Target, a four helix bundle protein from Flavobacteriales (possibly a single domain of it): MPTDEKFGLTSQMKRCAISIPSNIAEGAGRNNPKEFIHFLGIASGSCYELETQLILLSELQMKNNQDIMPTLQHLTEIQKMIYKLKSSLTSKGLESKL

Starting binder, a nanobody numbered sequentially along its chain: QVQLQESGGGLVQAGGSLRLSCAASGSISSADIVGWYRQAPGKQREFVAISLLGLAVYAGSVKGRFTISRDNAKNTVYLQMNSLEPEDTAVYYCNVMSSRGFYWGQGTQVTVSA

The two are predicted to dock like this:
């Protein structure tokens, strides 16, 4: 990951990266399936935003693809985990528990 | 299925330190999201710390005093708690979100006396 804090893109990336675990934590702490689904949606949106920003780093030649690829792969896995959990909470209806 | 078992809780004097451990029965990968939550009697469970891809986020009340870490080779998550205060008294739970599911531990009691 780029660690150059001088560019606004790097600051935006940090905010997105922090938002992912923060929203998962917020949702899980509420112990309410509907609220958890909501916060998981926000976390998923932050994953997409960070993915876009990583691709922009490569396109702007601030980092090469080899440097960002492991993080992109991890973001894909996180998205799959979020999707599976949201689907499980939704398909079980309002009786679903965390 | 992943089972999580916390250890390292106990009674400690204010200003003291404890290190909580959370052993997972299955593998923890670098993409897994690990965290710590706590619940005091009569209160809602509250967020303490969470880690993802080497990033850590802390509740404001513990920032600077607590540190989350993990050792994926040992399938273990840690919470280092320094400068403990009576308001840190709670049952502490570890949590893992992985491709296989979303898991909670059984909890470990931390009691901080004045």
């Amino acid at each position: 990951m780029p660690t150059d804090e001088k560019f606004g893109l790097t600051s935006q990336m940090k905010r997105c990266a922090i938002s992912i675990p923060s929203n998962i934590a917020e949702g899980a702490g509420r112990n309410n399936p509907k609220e958890f689904i909501h916060f998981l949606g926000i976390a998923s949106g932050s994953c997409y935003e960070l993915e876009t920003q990583l691709i922009l780093l490569s396109e702007l030649q601030m980092k090469n693809n080899q440097d960002i690829m492991p993080t992109l792969q991890h973001l894909t896995e996180i998205q799959k985990m979020i999707y599976k959990l949201k689907s499980s909470l939704t398909s079980k209806g309002l009786e679903s528990k965390l | 299925q992943v089972q999580l078992q916390e250890s390292g809780g106990g009674l400690v004097q204010a200003g003291g330190s404890l290190r909580l451990s959370c052993a997972a029965s299955g593998s923890i990968s670098s993409a897994d999201i690990v965290g710590w939550y706590r619940q005091a009697p009569g209160k809602q469970r509250e967020f303490v710390a969470i880690s993802l891809l080497g990033l850590a986020v802390y509740a404001g009340s513990v920032k600077g005093r607590f540190t989350i870490s993990r050792d994926n080779a040992k399938n273990t998550v840690y919470l280092q708690m320094n400068s403990l205060e009576p308001e840190d008294t709670a049952v502490y739970y570890c949590n893992v979100m992985s491709s296989r599911g979303f898991y909670w531990g059984q909890g470990t009691q931390v009691t901080v006396s004045a």

The site is a largely hydrophobic, helical surface formed by target residues 17 to 36 and 71 to 85. The structures and binding effects described here are all computed, and nothing has been measured.

At the start, the binder's CDR2 residues Ile50, Leu52, Leu53 and Leu55 cover target Ala17, Ile20, Pro21, Ile24, Ala25, His74 and Ile78. Ile33 in CDR1 rests on target Met81, while Met97 and Phe102 in CDR3 extend the interface toward target Phe36 and Leu85. Framework residues Tyr37, Phe47 and Trp104 lie over target Ala25 and Ala28, and Arg45 hydrogen bonds to the Ala28 backbone. This is the initial working design. Every change below is to the binder, and each trial is compared with the working design, the best up to that point.

Trial 1 makes Ala31Trp in CDR1 and Ile50Met in CDR2, and computed binding goes down. Ala31 only grazes target Glu77, Ile78 and Met81, whereas Ile50 sits against Pro21, Ile24 and Ala25. The variant cannot be placed reliably on the target. A bulky indole may not fit, or a flexible methionine may be a poor substitute for branched isoleucine.

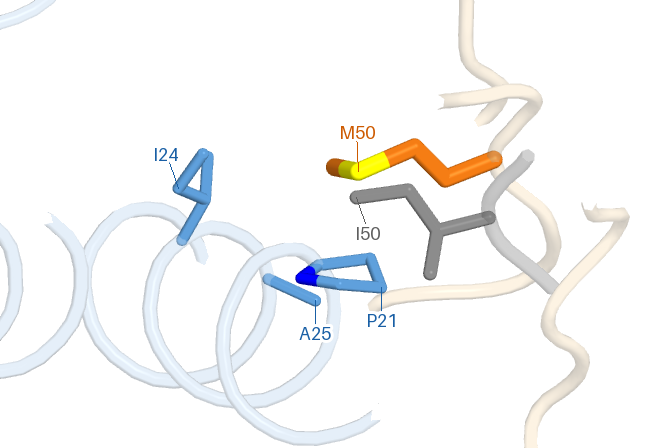
Ile50Met beside target Pro21, Ile24 and Ala25, with the old side chain gray, the new one orange and target residues blue. In every panel, a dashed line is a polar contact in that particular model; the text follows the consensus of the predictions, so the two can differ.

Trial 2 pairs Ser30Gln with Asp32Met in CDR1, leaving predicted binding about the same. The longer Gln30 settles against target His74, which serine hardly reaches, while Met32 gives up aspartate's faint touch on Met81. Gains and losses elsewhere may cancel out. Neither change is kept.

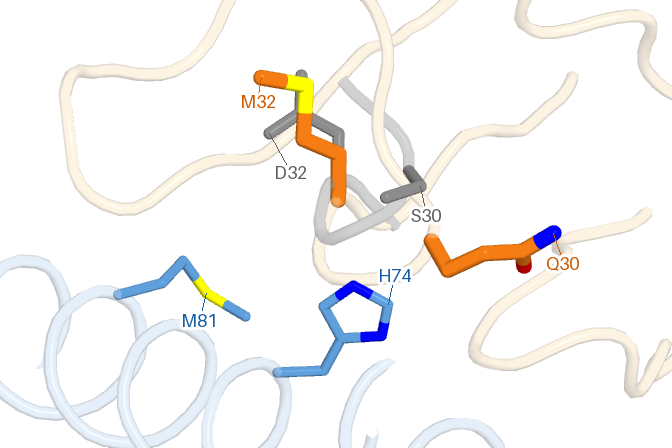
Ser30Gln and Asp32Met with target His74 and Met81.

With Ile33Lys and Leu52Met, trial 3 underperforms in silico. Ile33 normally meets target Met81, and Leu52 lies among Ile20, Pro21 and Ile78. No dependable complex emerges. Putting a charge against this greasy surface is a plausible cost, though the methionine could also contribute.

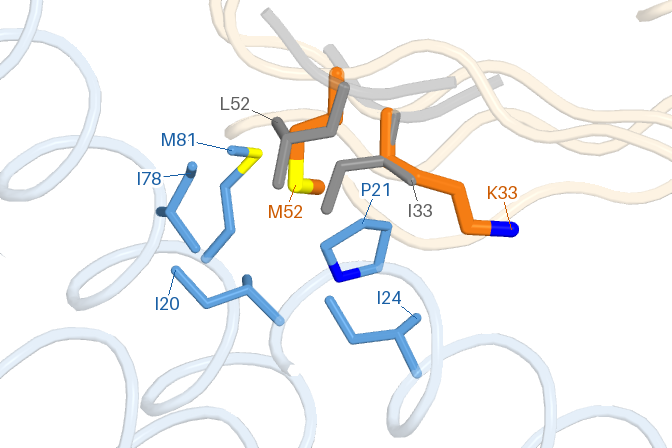
Leu52Met and Ile33Lys near target Ile20, Pro21, Ile24, Ile78 and Met81.

Trial 4 combines Ser30Leu, Ile50Tyr and Val57Leu, and is expected to be a weaker binder. Ser30 and CDR2's Val57 are peripheral, but Ile50 lies directly on the target helix bearing Pro21 and Ala25, where tyrosine may be too large. The binding geometry becomes uncertain, so this is only an inference.

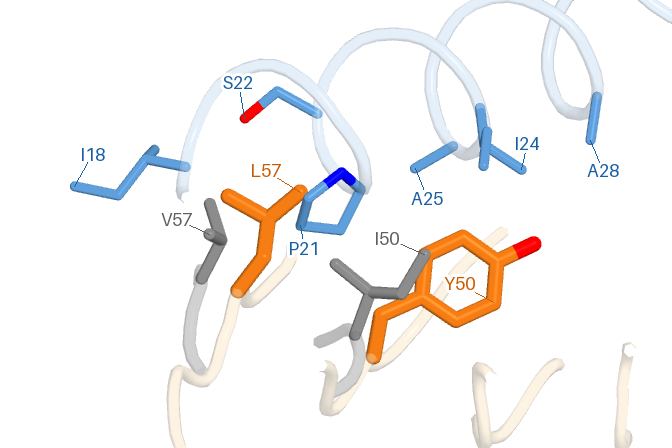
Ile50Tyr and Val57Leu by target Ile18, Pro21, Ser22, Ile24 and Ala25.

In trial 5, Asp32His and Leu55Pro make no appreciable difference to computed binding. His32 finds no lasting partner, Pro55 loses leucine's contact with target Ala17, and binder Met97 slips off Ile82. Those contacts seem dispensable here. The working design stays as it is.

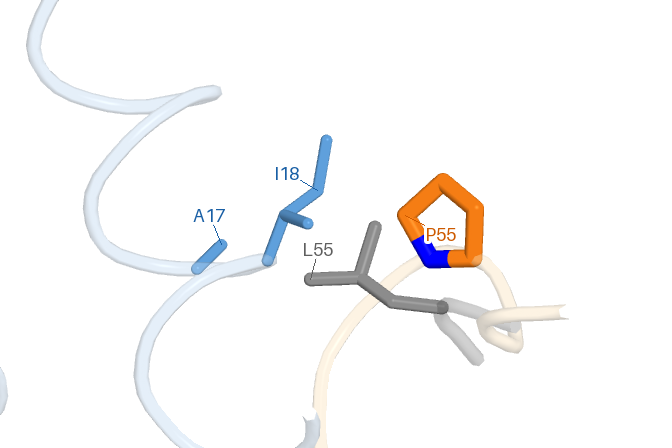
Leu55Pro next to target Ala17 and Ile18.

Trial 6 introduces Leu52Val, Leu55Ile and Met97Ile, and is predicted to bind worse. All stay hydrophobic, yet the variant has no well-defined position on the target. Valine may fall short of target Ile20 and Ile78, and isoleucine may lack the reach that takes Met97 to Ile24, Met81, Ile82 and Leu85.

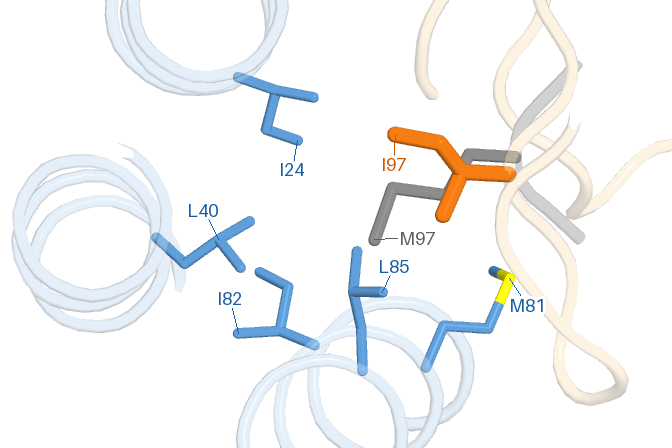
Met97Ile among target Ile24, Met81, Ile82 and Leu85.

Trial 7 makes Leu52Trp and, in CDR3, Ser99Ala, and computed binding goes up. Trp52 keeps leucine's contacts with target Ile20 and Pro21 and reaches Leu75, while binder Ile33 picks up Ile78. The broad ring probably fills more of the hydrophobic space between the helices. Ala99 also forms a backbone hydrogen bond to target Lys84, which serine only brushed, so either change could be responsible. Both enter the working design.

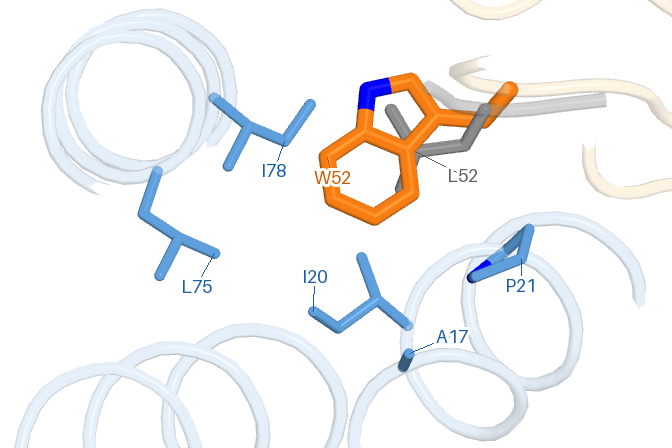
Leu52Trp with target Ile20, Pro21, Leu75 and Ile78.

Leu53Arg and Phe102Ile, in trial 8, give a design expected to be a weaker binder. Leu53 rests on target His74 and Phe102 on Phe36 and Leu85, and replacing them leaves no trustworthy model of the complex. Losing an aromatic ring at one end, or adding a charge at the other, could account for it.

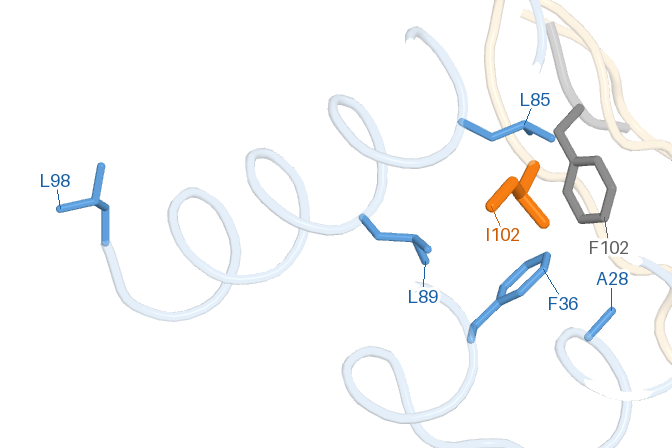
Phe102Ile near target Ala28, Phe36 and Leu85.

Trial 9 applies Ala99Ser and Arg100Glu in CDR3, and outperforms the working design in silico. The restored Ser99 keeps the backbone hydrogen bond to target Lys84, so that bond does not require alanine. Glu100 bonds to Lys84 through its backbone too, where arginine had no stable contact. A negative charge plausibly suits the neighborhood of a lysine better than a positive one. Both changes are kept.

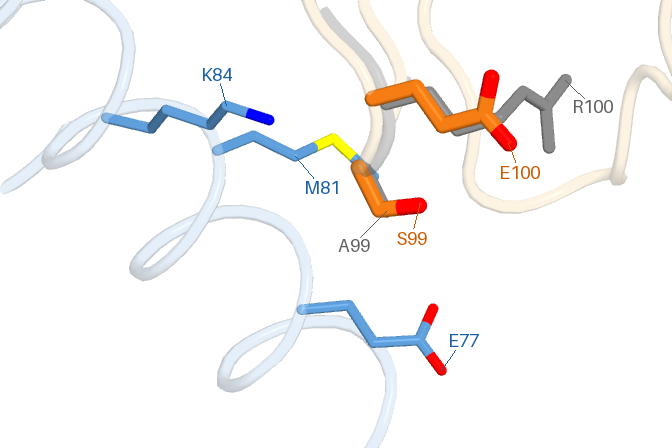
Ala99Ser and Arg100Glu with target Glu77, Met81 and Lys84.

Trial 10, with Leu55Ile in CDR2 and Ser98Val in CDR3, is predicted to bind better. Ile55 touches target Ala17 as leucine did, and Val98 remains at the fringe of Met81, so the contacts do not explain the gain. The beta-branched side chains might steady their loops. Both carry forward.

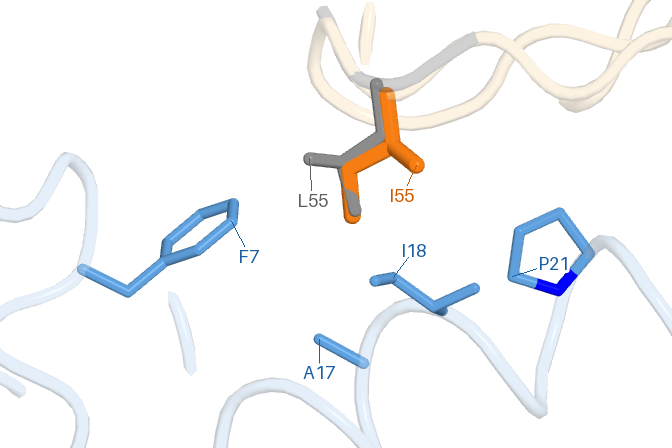
Leu55Ile near target Ala17, Ile18 and Pro21.

Trial 11 brings in Leu53Trp and Val57Arg, and computed binding goes down. Trp53 extends leucine's contact with target His74 to Thr71 and hydrogen bonds to the histidine. Arg57 leans on Ile18, which valine scarcely meets. These added contacts offer no explanation for the decline, and the pair is set aside.

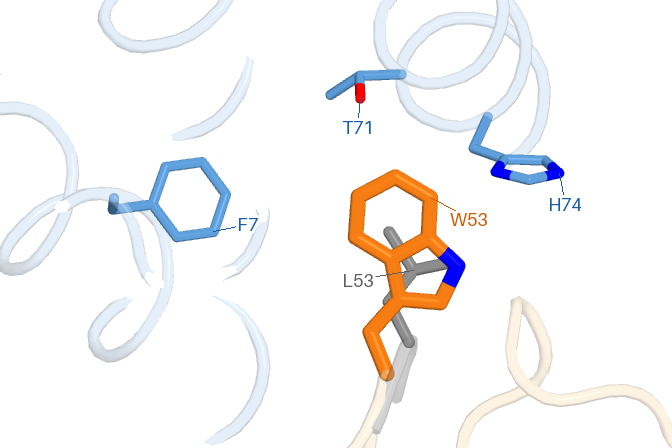
Leu53Trp beside target Thr71 and His74.

Trial 12 combines Ile33Thr, Gly54Arg and Val57Arg, and is expected to be a stronger binder. Arg57 lies along target Ile18 and now hydrogen bonds to Ser22, a setting that suits a long chain with a polar tip. Thr33 loosens isoleucine's contact with Ile24 and Ile78, and Arg54, like glycine, has no regular partner. The new bond may help, but it is not tested alone. All three changes join the working design.

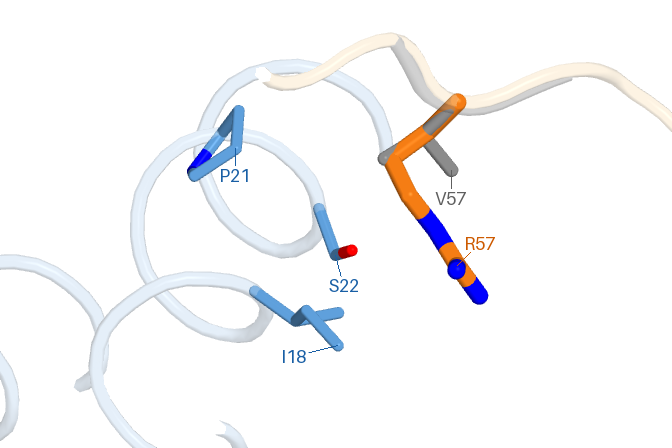
Val57Arg with target Ile18, Pro21 and Ser22.

With Ser99Asn and Glu100Gly, trial 13 is predicted to bind much worse. Both original residues hydrogen bond to target Lys84 through their backbones, and the variant has no convincing placement. Backbone bonds depend on loop shape, which a flexible glycine or a larger residue at 99 could disturb. The negative charge near Lys84 is also lost.

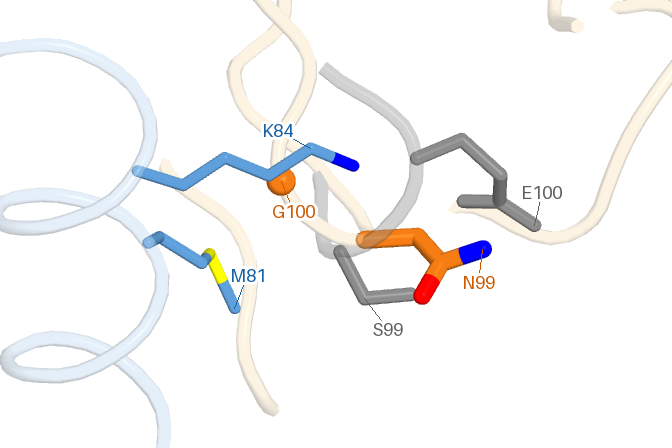
Glu100Gly and Ser99Asn, laid onto the earlier design's pose, with target Met81 and Lys84.

Trial 14 makes Trp52Val and Ile55Phe, and computed binding falls sharply. Valine cannot span target Ile20, Pro21, Leu75 and Ile78 as tryptophan does, and phenylalanine may crowd Ala17. The complex is again poorly defined. As in trial 6, valine at 52 accompanies a decline, although other changes are present both times.

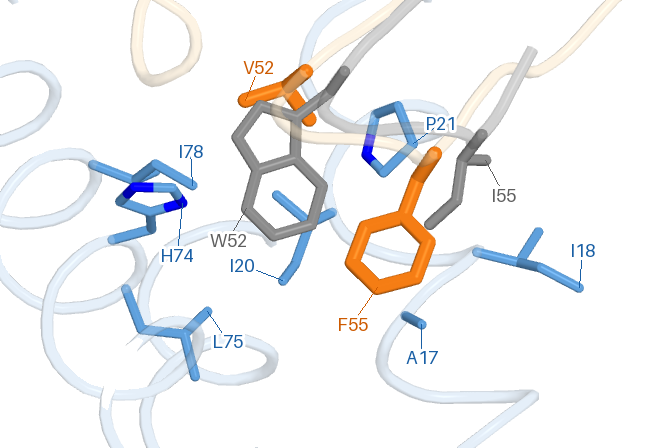
Trp52Val and Ile55Phe among target Ala17, Ile20, Pro21, Leu75 and Ile78.

Ser99Asp and Gly101Thr make up trial 15, which underperforms by a wide margin in silico. Ser99 bonds to target Lys84 and Gly101 just skims it, and no reliable arrangement survives their replacement. An acid near Lys84 is evidently not enough. The CDR3 turn may need a small residue at 99, glycine's backbone freedom at 101, or both.

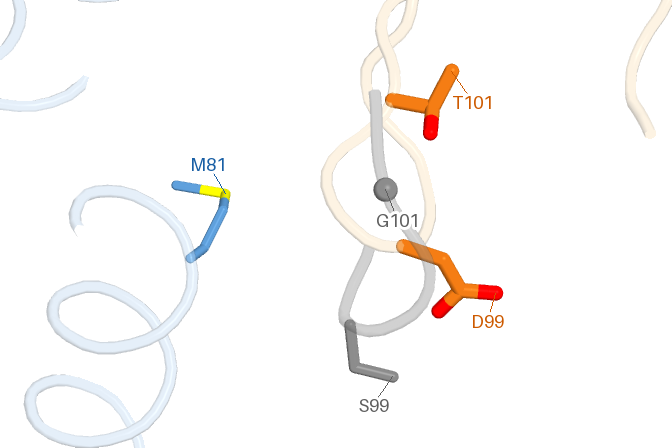
Ser99Asp and Gly101Thr near target Met81.

Trial 16 pairs Leu53Trp with Ala56Thr in CDR2, and is predicted to bind better. Trp53 covers target Thr71 as well as His74, while position 56 stays clear of the target. Binder Trp52 trades Leu75 for His74, and Ser30 hydrogen bonds to that histidine as Ala31 leaves it. Enclosing His74 with aromatic rings may be the benefit, though trial 11 suggests that Trp53 depends on its context. Both changes are retained.

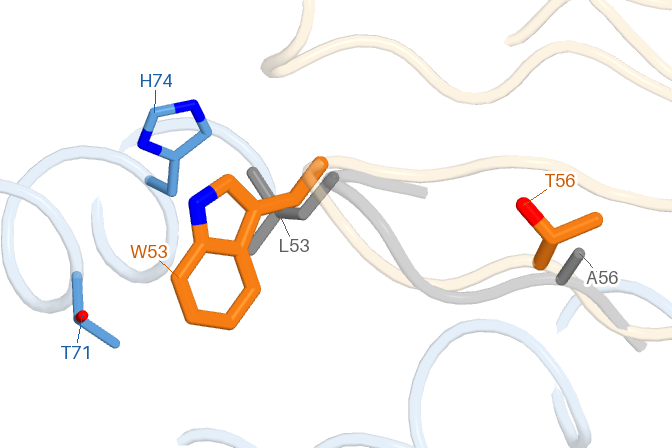
Leu53Trp and Ala56Thr with target Thr71 and His74.

Trial 17 restores starting residues through Trp53Leu, Ile55Leu and Thr56Ala, and computed binding goes down. Leu53 loses target Thr71, and Leu55 keeps Ala17 but misses Pro21, which Ile55 reaches in the working design. Binder Ser30 and Trp52 both let go of His74. This supports the value of the arrangement around the histidine, without separating the three changes.

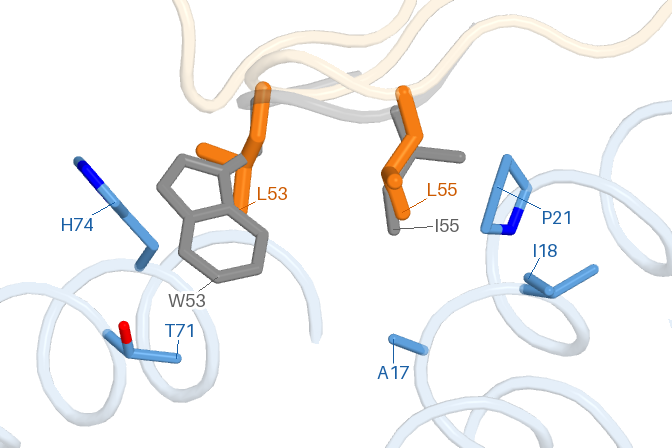
Ile55Leu and Trp53Leu beside target Ala17, Pro21, Thr71 and His74.

Trial 18, with Ala31Tyr and Phe102Asn, is expected to be a weaker binder. Tyr31 keeps alanine's contact with target Glu77, adds Gln73 and His74, and hydrogen bonds to Gln73. Asn102 still touches Leu85 but loses Phe36, and binder Trp104 lifts off Ala28. A small polar residue in this hydrophobic patch may cost more than the tyrosine adds.

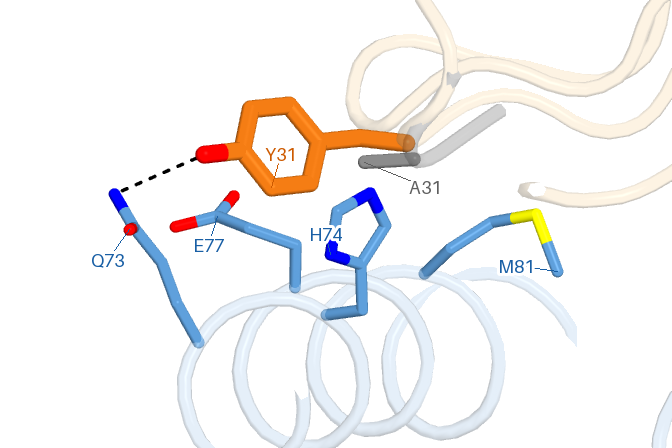
Ala31Tyr with target Gln73, His74 and Glu77.

In trial 19, Ala31Ile and Phe102Leu are predicted to make binding far worse. Ile31 loses target Glu77, binder Ser30 no longer bonds to His74, and Met97 leaves Ile78. Leu102 still meets Phe36 and Leu85, though without a ring. A displaced CDR1 or a looser fit at 102 could be involved, but the contacts only partly explain so large a drop.

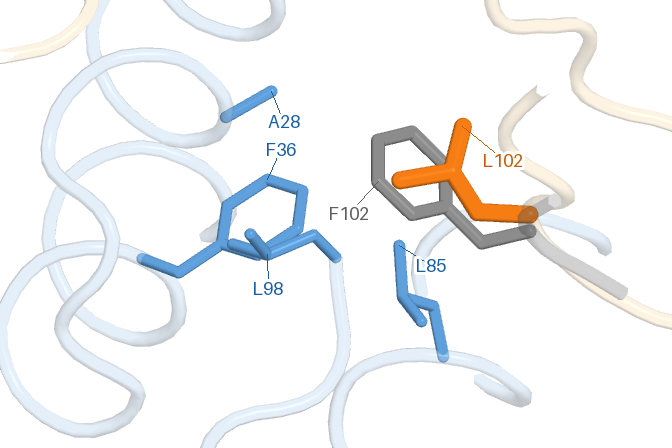
Phe102Leu near target Ala28, Phe36 and Leu85.

The best design overall is the one from trial 16, which is confidently modelled on the target and predicted to bind far better than the start. It carries Ile33Thr, Leu52Trp, Leu53Trp, Gly54Arg, Leu55Ile, Ala56Thr, Val57Arg, Ser98Val and Arg100Glu.

Final sequence: QVQLQESGGGLVQAGGSLRLSCAASGSISSADTVGWYRQAPGKQREFVAISWWRITRYAGSVKGRFTISRDNAKNTVYLQMNSLEPEDTAVYYCNVMVSEGFYWGQGTQVTVSA

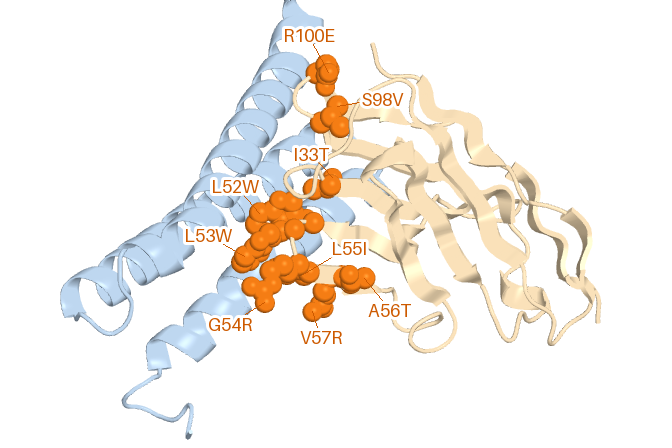
The whole final complex, with the target pale blue, the binder pale orange and side chains that differ from the start as orange spheres.

For this target, the predictions favor a broad hydrophobic CDR2. That means tryptophan at 52 over target Ile20, Pro21 and Ile78, and tryptophan at 53 over Thr71 and His74, alongside Thr56 and a hydrogen bond from Ser30. Isoleucine suits 50 and 55, against the helix carrying Pro21, and arginine at 57 can lie along target Ile18.

In CDR3, they favor Met97 against target Ile78 and Met81, aromatic Phe102 against Phe36 and Leu85, and a turn of Ser99, Glu100 and Gly101 that presents its backbone to Lys84. Framework residues Tyr37, Arg45, Phe47 and Trp104 hold the region around target Ala25 and Ala28, but are never varied.

The predictions argue against enlarging Ala31, replacing Ile50 or Phe102, putting lysine at 33 or valine at 52, and placing asparagine or aspartate at 99. Every trial combines changes, so these preferences are inferred from groups, and added contacts alone do not guarantee better computed binding.